# A nanobody against an Actinomycetes glyoxalase

The target is a glyoxalase from Actinomycetes, possibly one domain of it: MFKTVLTVVEDLAAAKAAWSAILGDPSTDSPYYVGWTDGDHEVGLTPVQDPADKGSVAYWHTSDIDAAMSGVVDAGGSRVKEPQDVGGGRLVAVVADPEGNRIGLIQDPA

The starting nanobody, numbered sequentially along its chain: QVQLVETGGGLVQPGGSLRLSCTASGFTFRDYFMTWYRQAPGKQRELVAVITSSGIAFNYTDSVRGRFTISRDNTKNMVYLQMNSLKPEDTAVYYCNVDDDDSWGQGTQVTVSS

Co-folded model of the target and the binder:
Amino acid sequence: MFKTVLTVVEDLAAAKAAWSAILGDPSTDSPYYVGWTDGDHEVGLTPVQDPADKGSVAYWHTSDIDAAMSGVVDAGGSRVKEPQDVGGGRLVAVVADPEGNRIGLIQDPA
Amino acid sequence: QVQLVETGGGLVQPGGSLRLSCTASGFTFRDYFMTWYRQAPGKQRELVAVITSSGIAFNYTDSVRGRFTISRDNTKNMVYLQMNSLKPEDTAVYYCNVDDDDSWGQGTQVTVSS
């Protein structure tokens, strides 16, 4: 199930203004992260740190992050970021489809 | 009522490491981004690091990038700051905060001195 879209931008203020025209006032608004919640889903903006991260990535829940990543690679994709524990046992990773479009993955503990 | 308790500070030589912890209560921790700030004597409090509620995204001020790592454990209501390669300019009182709330803990002193 879809969880969040994280958009990494060079100009946070400009992106905030554009997204606010659609989503209204952010629920979280800081120099390093701007976010909106819509039920269980989140849209977030953050300034670029690594140019390779620029752009939007949608994050999806999976019950088996290693199997999901392997399946994407078997389909001709690639691993972009290996699973990392971001706290409390939640794993986060990024894969890419064969055209380089990135897909984010989240696995919560069982 | 928001309560924040910072621990893990101390005196360390340049190049050393410390791990700061922040215990949070009085709010639904997993719903909010968390930040670390620091304040040296006679200076304004400055943002050091931020981490989103889900932990998916995090960012740092330029002077600590590559040396400090923010993380969180939503099952324990804890946020951490791993500080490596410490420099004298990192000397400050470090505070955690929630979503820029006006509630502050007492902070934890970090002193980097040779």

All structures and effects on binding described here are inferred by computation, and none has been observed experimentally.

## The CDR2 loop and neighboring CDR1

The first variant changes T to S at position 52, in the binder's CDR2, and is predicted to bind more tightly than the start. The starting design has no reliable placement on the target, whereas S52 settles against target Y33. Serine keeps the hydroxyl but drops a methyl, which may relieve crowding. This becomes the best design so far.

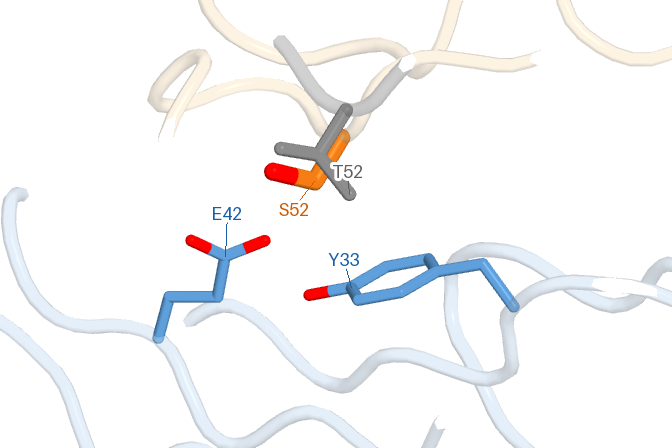
T to S at position 52 near target Y33 and E42, with the old side chain gray, the new one orange and target residues blue. Throughout, dashed lines are the polar contacts of just the one model drawn; the text goes by what most predictions agree on, which may be fewer bonds.

Changing I to V at position 56 leaves the score about level. Isoleucine rests against target Y59 and I106; valine also reaches T4 and V92, and binder R72 gains a hydrogen bond between its backbone and that of target V86. Either branched side chain seems to suit this largely hydrophobic patch. I56 stays.

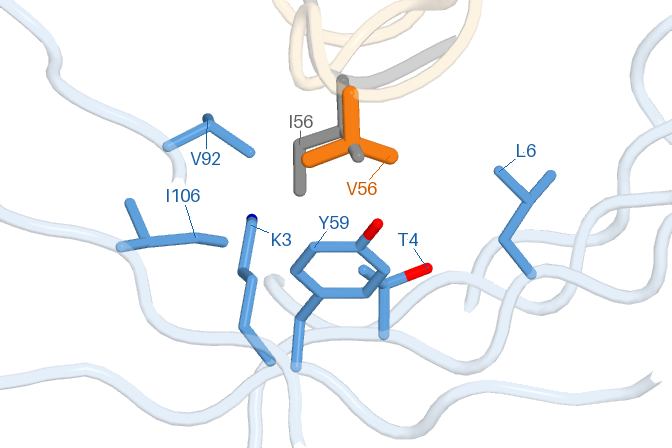
I to V at position 56, with target T4, Y59, V92 and I106.

With D to A at position 31, in CDR1, predicted binding is essentially unchanged. Aspartate only grazes target T37, while alanine hydrogen-bonds to it through the backbone. That bond brings no evident benefit, and the change is not kept.

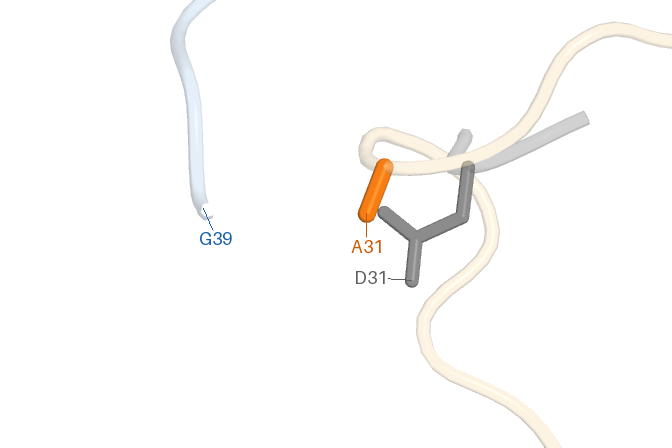
D to A at position 31, beside target G39.

Next, I to K at position 56 and F to M at position 58 together are far inferior by the score. Binder F58 had no consistent contact to lose, but I56 lay against target Y59 and I106, and now the nanobody cannot be placed reliably. A charge in that hydrophobic patch is the likelier cause, though the pairing prevents proof. Both are dropped.

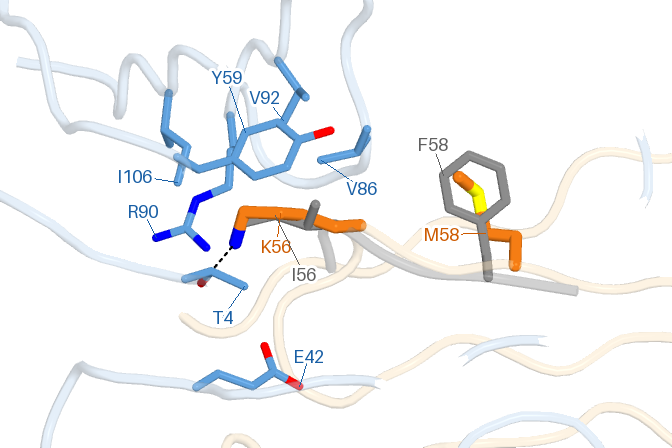
I to K at position 56 and F to M at position 58, with target Y59, V86 and I106.

A variant combining S to A at position 53 with G to L at position 55 is predicted to bind more weakly. Binder S53 had brushed target T37 and E42, and G55 had brushed target V86; afterward there is no dependable binding position. Leucine may be too large for a place that glycine held, but its effect is not isolated. Neither change is kept.

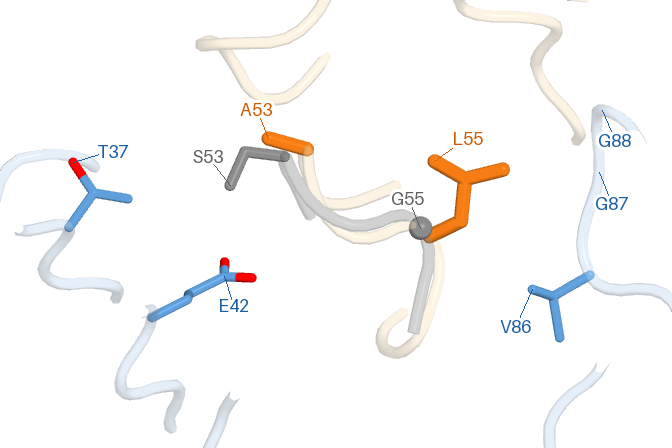
S to A at position 53 and G to L at position 55, with target T37, E42 and V86.

The change of I to Y at position 56 is inferior by the score and is discarded. Isoleucine's contacts with target Y59 and I106 give way to an uncertain placement. A rigid ring with a polar tip probably fits poorly where a compact aliphatic group sat.

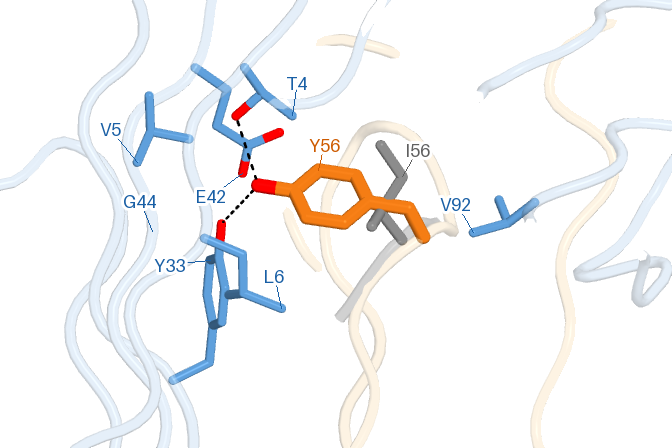
I to Y at position 56, with target T4, L6 and V92.

Predicted binding hardly moves with S to N at position 53. Asparagine lies against target E42, which serine only skimmed along with T37. The closer contact earns nothing apparent, so S53 remains.

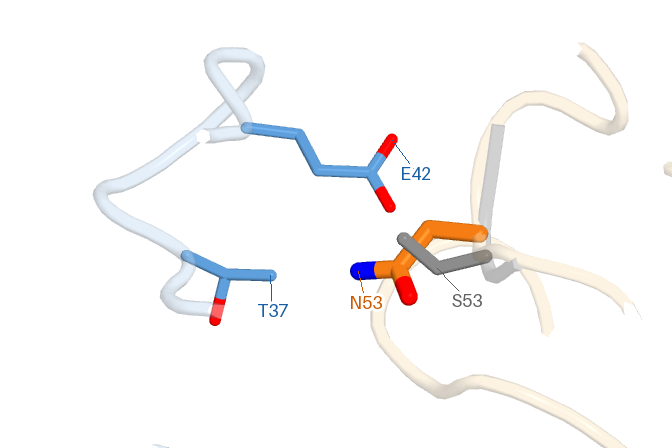
S to N at position 53, with target T37 and E42.

## Around target T28, V86 and I106

The variant with F to T at position 33, in CDR1, is predicted to bind more tightly. Phenylalanine leaned on target T28 and S30; threonine keeps the T28 contact and adds a hydrogen bond to it. Binder D99 also bonds to T28, while binder S52 and the backbone of S53 bond to target E42. A small hydroxyl side chain appears to match this polar strand and may let the neighboring loops seat better. This is now the best design so far.

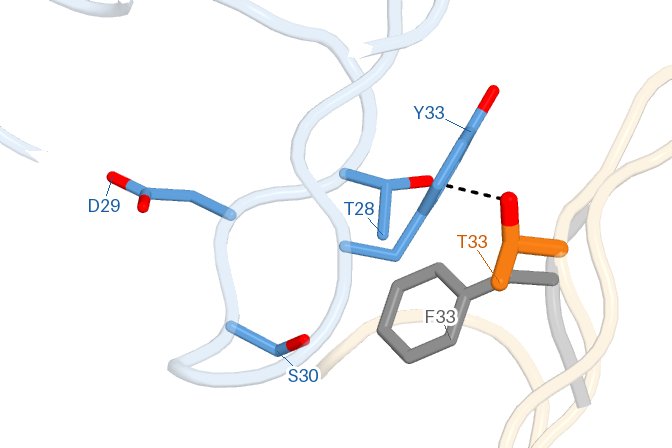
F to T at position 33, with target T28, S30 and Y33.

With I to W at position 56, the design is predicted to bind much more weakly. Isoleucine here fits among target T4, Y59, V92 and I106, but tryptophan leaves the complex without a trustworthy arrangement. As with tyrosine, the ring seems too large for the space. I56 is retained.

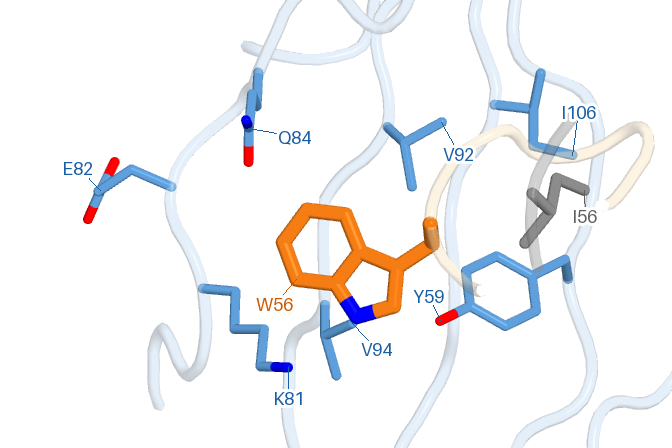
I to W at position 56, with target Y59, V92 and I106.

Changing F to Q at position 58, in CDR2, is superior by the score and is carried forward. Both side chains make only glancing contact with target V86, so direct contacts do not explain the gain. The backbone bond between binder R72 and target V86 appears, but it also appeared with V56 without benefit.

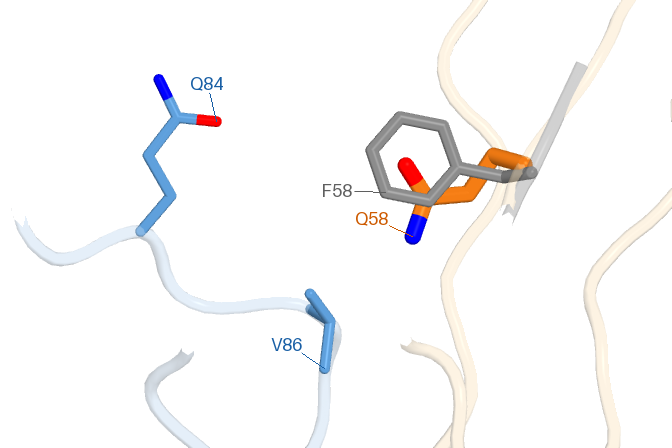
F to Q at position 58, with target Q84 and V86.

Two changes, Q to W at position 58 and D to T at position 99 in CDR3, make a variant far inferior by the score. Tryptophan presses on target V86, which glutamine hardly reached, and threonine rests on target T28, where aspartate only skimmed S27 and T28. Closer contact is evidently not enough, and these contacts do not reveal which change is costly. Both are rejected.

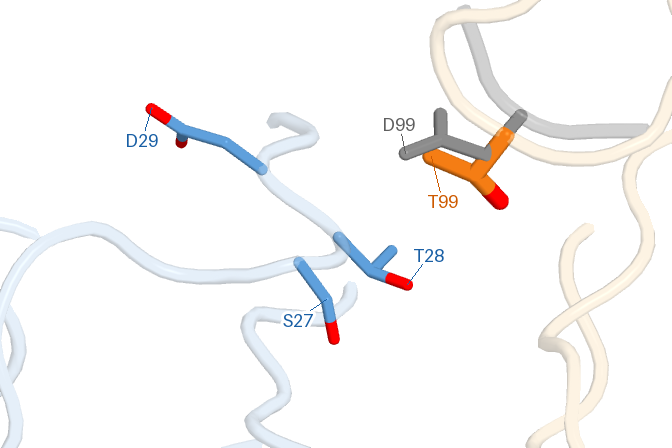
D to T at position 99, with target S27, T28 and D29.

## Around target E42, Y33 and D40

Pairing S to A at position 53 with I to V at position 56 is predicted to tighten binding. Alanine loses serine's side-chain hydrogen bond to target E42 but keeps the backbone one. Valine retains target T4, Y59 and I106 and adds L6, although binder D31 now sits near the like-charged target D40. Smaller side chains may let CDR2 nestle closer. Valine alone was neutral in an earlier design, and neither change can take the credit here. Both enter the best design so far.

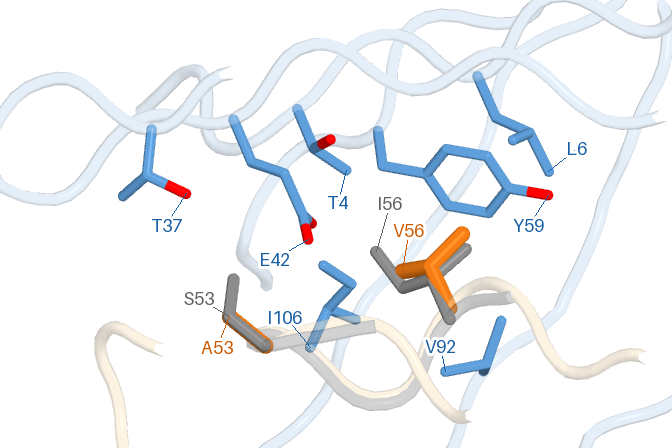
S to A at position 53 and I to V at position 56, with target L6, E42, Y59 and I106.

After S to Y at position 52, predicted binding is much weaker. Serine contacted target Y33; tyrosine also reaches L6, E42 and T46. Some contacts form elsewhere, but binder V56 loses target T4 and L6, and binder A57 loses target Y33. The ring probably pushes the loop out of place, consistent with serine outdoing the larger threonine. S52 stays.

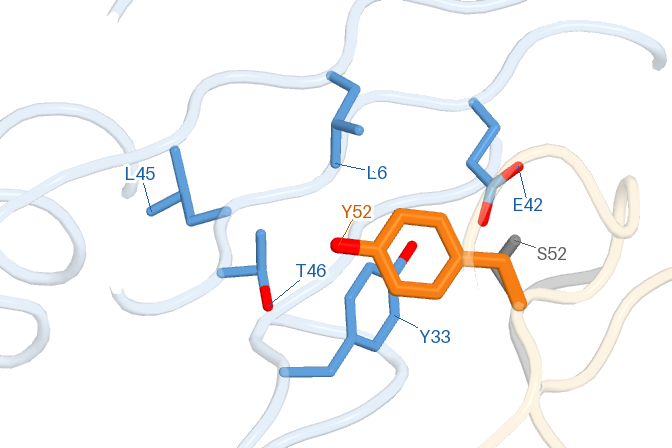
S to Y at position 52, with target L6, Y33, E42 and T46.

The change of A to L at position 57 scores about the same. Leucine keeps alanine's contacts with target L6 and Y33 and adds T46. Among other shifts, binder V56 gains target V92 while binder V50 loses target Y32. There seems to be room for leucine but no net reward, so A57 remains.

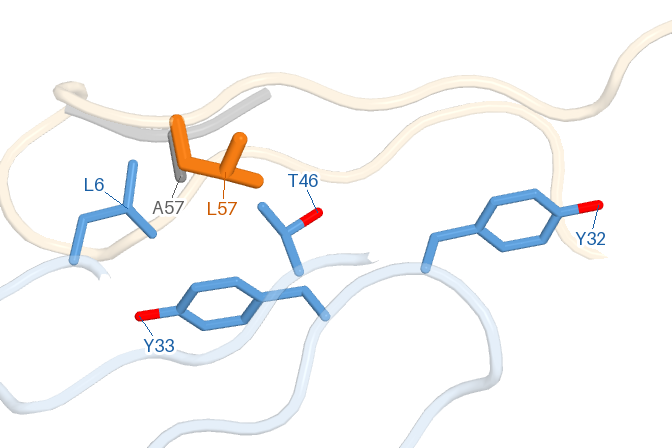
A to L at position 57, with target L6, Y33 and T46.

A variant with D to Y at position 31 and G to A at position 55 is superior by the score. Tyrosine removes the like-charge pairing with target D40, lies against G39 and D40, and bonds through its backbone to T37. Alanine makes fuller contact with target V86 than glycine did. Binder T33 gains target Y33, and binder S52 and S54 gain hydrogen bonds to target E42. Charge relief and added contact could both contribute, though the changes are not separated. This becomes the best design so far.

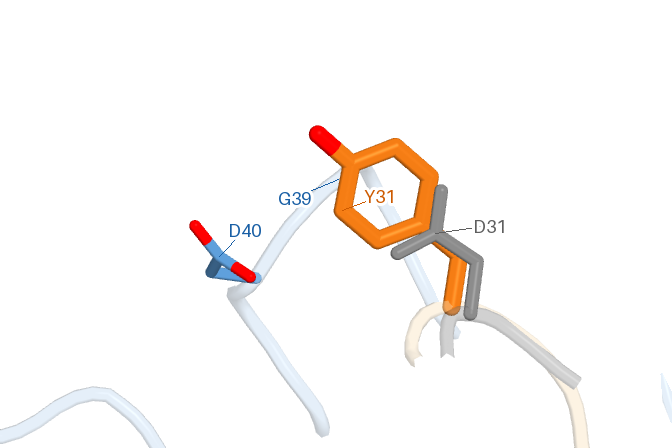
D to Y at position 31, with target G39 and D40.

Combining S to P at position 54 with V to Y at position 56 is predicted to weaken binding greatly. Proline has neither a hydroxyl nor a backbone NH, and serine's hydrogen bonds to target E42 vanish, though the backbone bond to target R90 survives. Tyrosine trades valine's contacts with target T4, L6, Y59 and I106 for V92. Binder T33 and S52 lose their bonds to target T28 and E42, respectively, and new contacts at target T46 and Q49 do not compensate. Either change could be damaging, and both are dropped.

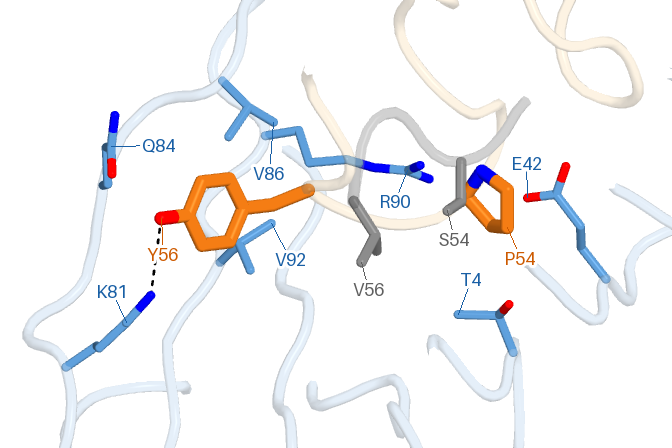
S to P at position 54 and V to Y at position 56, with target T4, E42, R90 and V92.

With Y to H at position 31 and A to G at position 55, predicted binding is about equal. Histidine keeps tyrosine's contacts with target T37, G39 and D40 and adds a hydrogen bond to D40. Glycine draws back from target V86, and binder D99 loses target S27. The effects may be small or may cancel, and neither change is adopted.

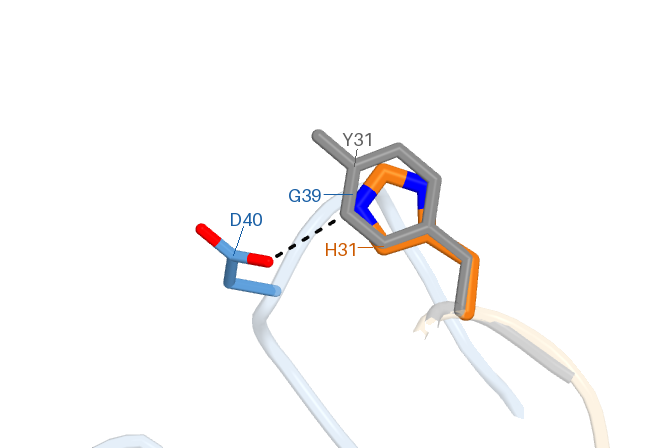
Y to H at position 31, with target G39 and D40.

## The whole interface

The best design overall carries Y31, T33, S52, A53, A55, V56 and Q58. It is predicted to bind much more tightly than the start, with a confidently modelled interface.

Its sequence is: QVQLVETGGGLVQPGGSLRLSCTASGFTFRYYTMTWYRQAPGKQRELVAVISASAVAQNYTDSVRGRFTISRDNTKNMVYLQMNSLKPEDTAVYYCNVDDDDSWGQGTQVTVSS

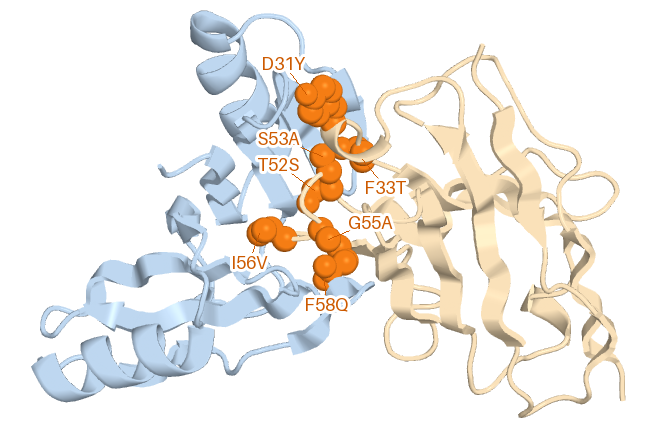
The final complex, with the target pale blue, the binder pale orange and side chains that differ from the start as orange spheres.

The predictions favor a compact CDR2 at the heart of the interface. Binder position 52 does best with serine, against target Y33. Target E42 takes hydrogen bonds from the binder's S52, S54 and the backbone at 53, where alanine suffices. Position 56 suits valine or isoleucine against target T4, L6, Y59 and I106. Alanine or glycine serves at 55, alanine or leucine at 57, and glutamine is preferred to phenylalanine at 58.

In CDR1, the predictions favor threonine at 33, bonded to target T28, and a ring such as tyrosine or histidine at 31, beside target D40. Unchanged binder residues complete the modelled interface: R30 forms a salt bridge with target D40, D99 bonds to target T28, R72 bonds to the target V86 backbone, and L47, V50, N59 and T61 surround target Y32.

The clearest things to avoid are large rings at binder positions 52 and 56. Lysine at 56, leucine at 55, proline at 54, tryptophan or methionine at 58 and threonine at 99 are less certain liabilities, since each appears only in an unfavorable pair. Overall, the predictions reward side chains that fit the space and preserve the hydrogen bonds to target E42 and T28, and added bulk helps little unless it has room.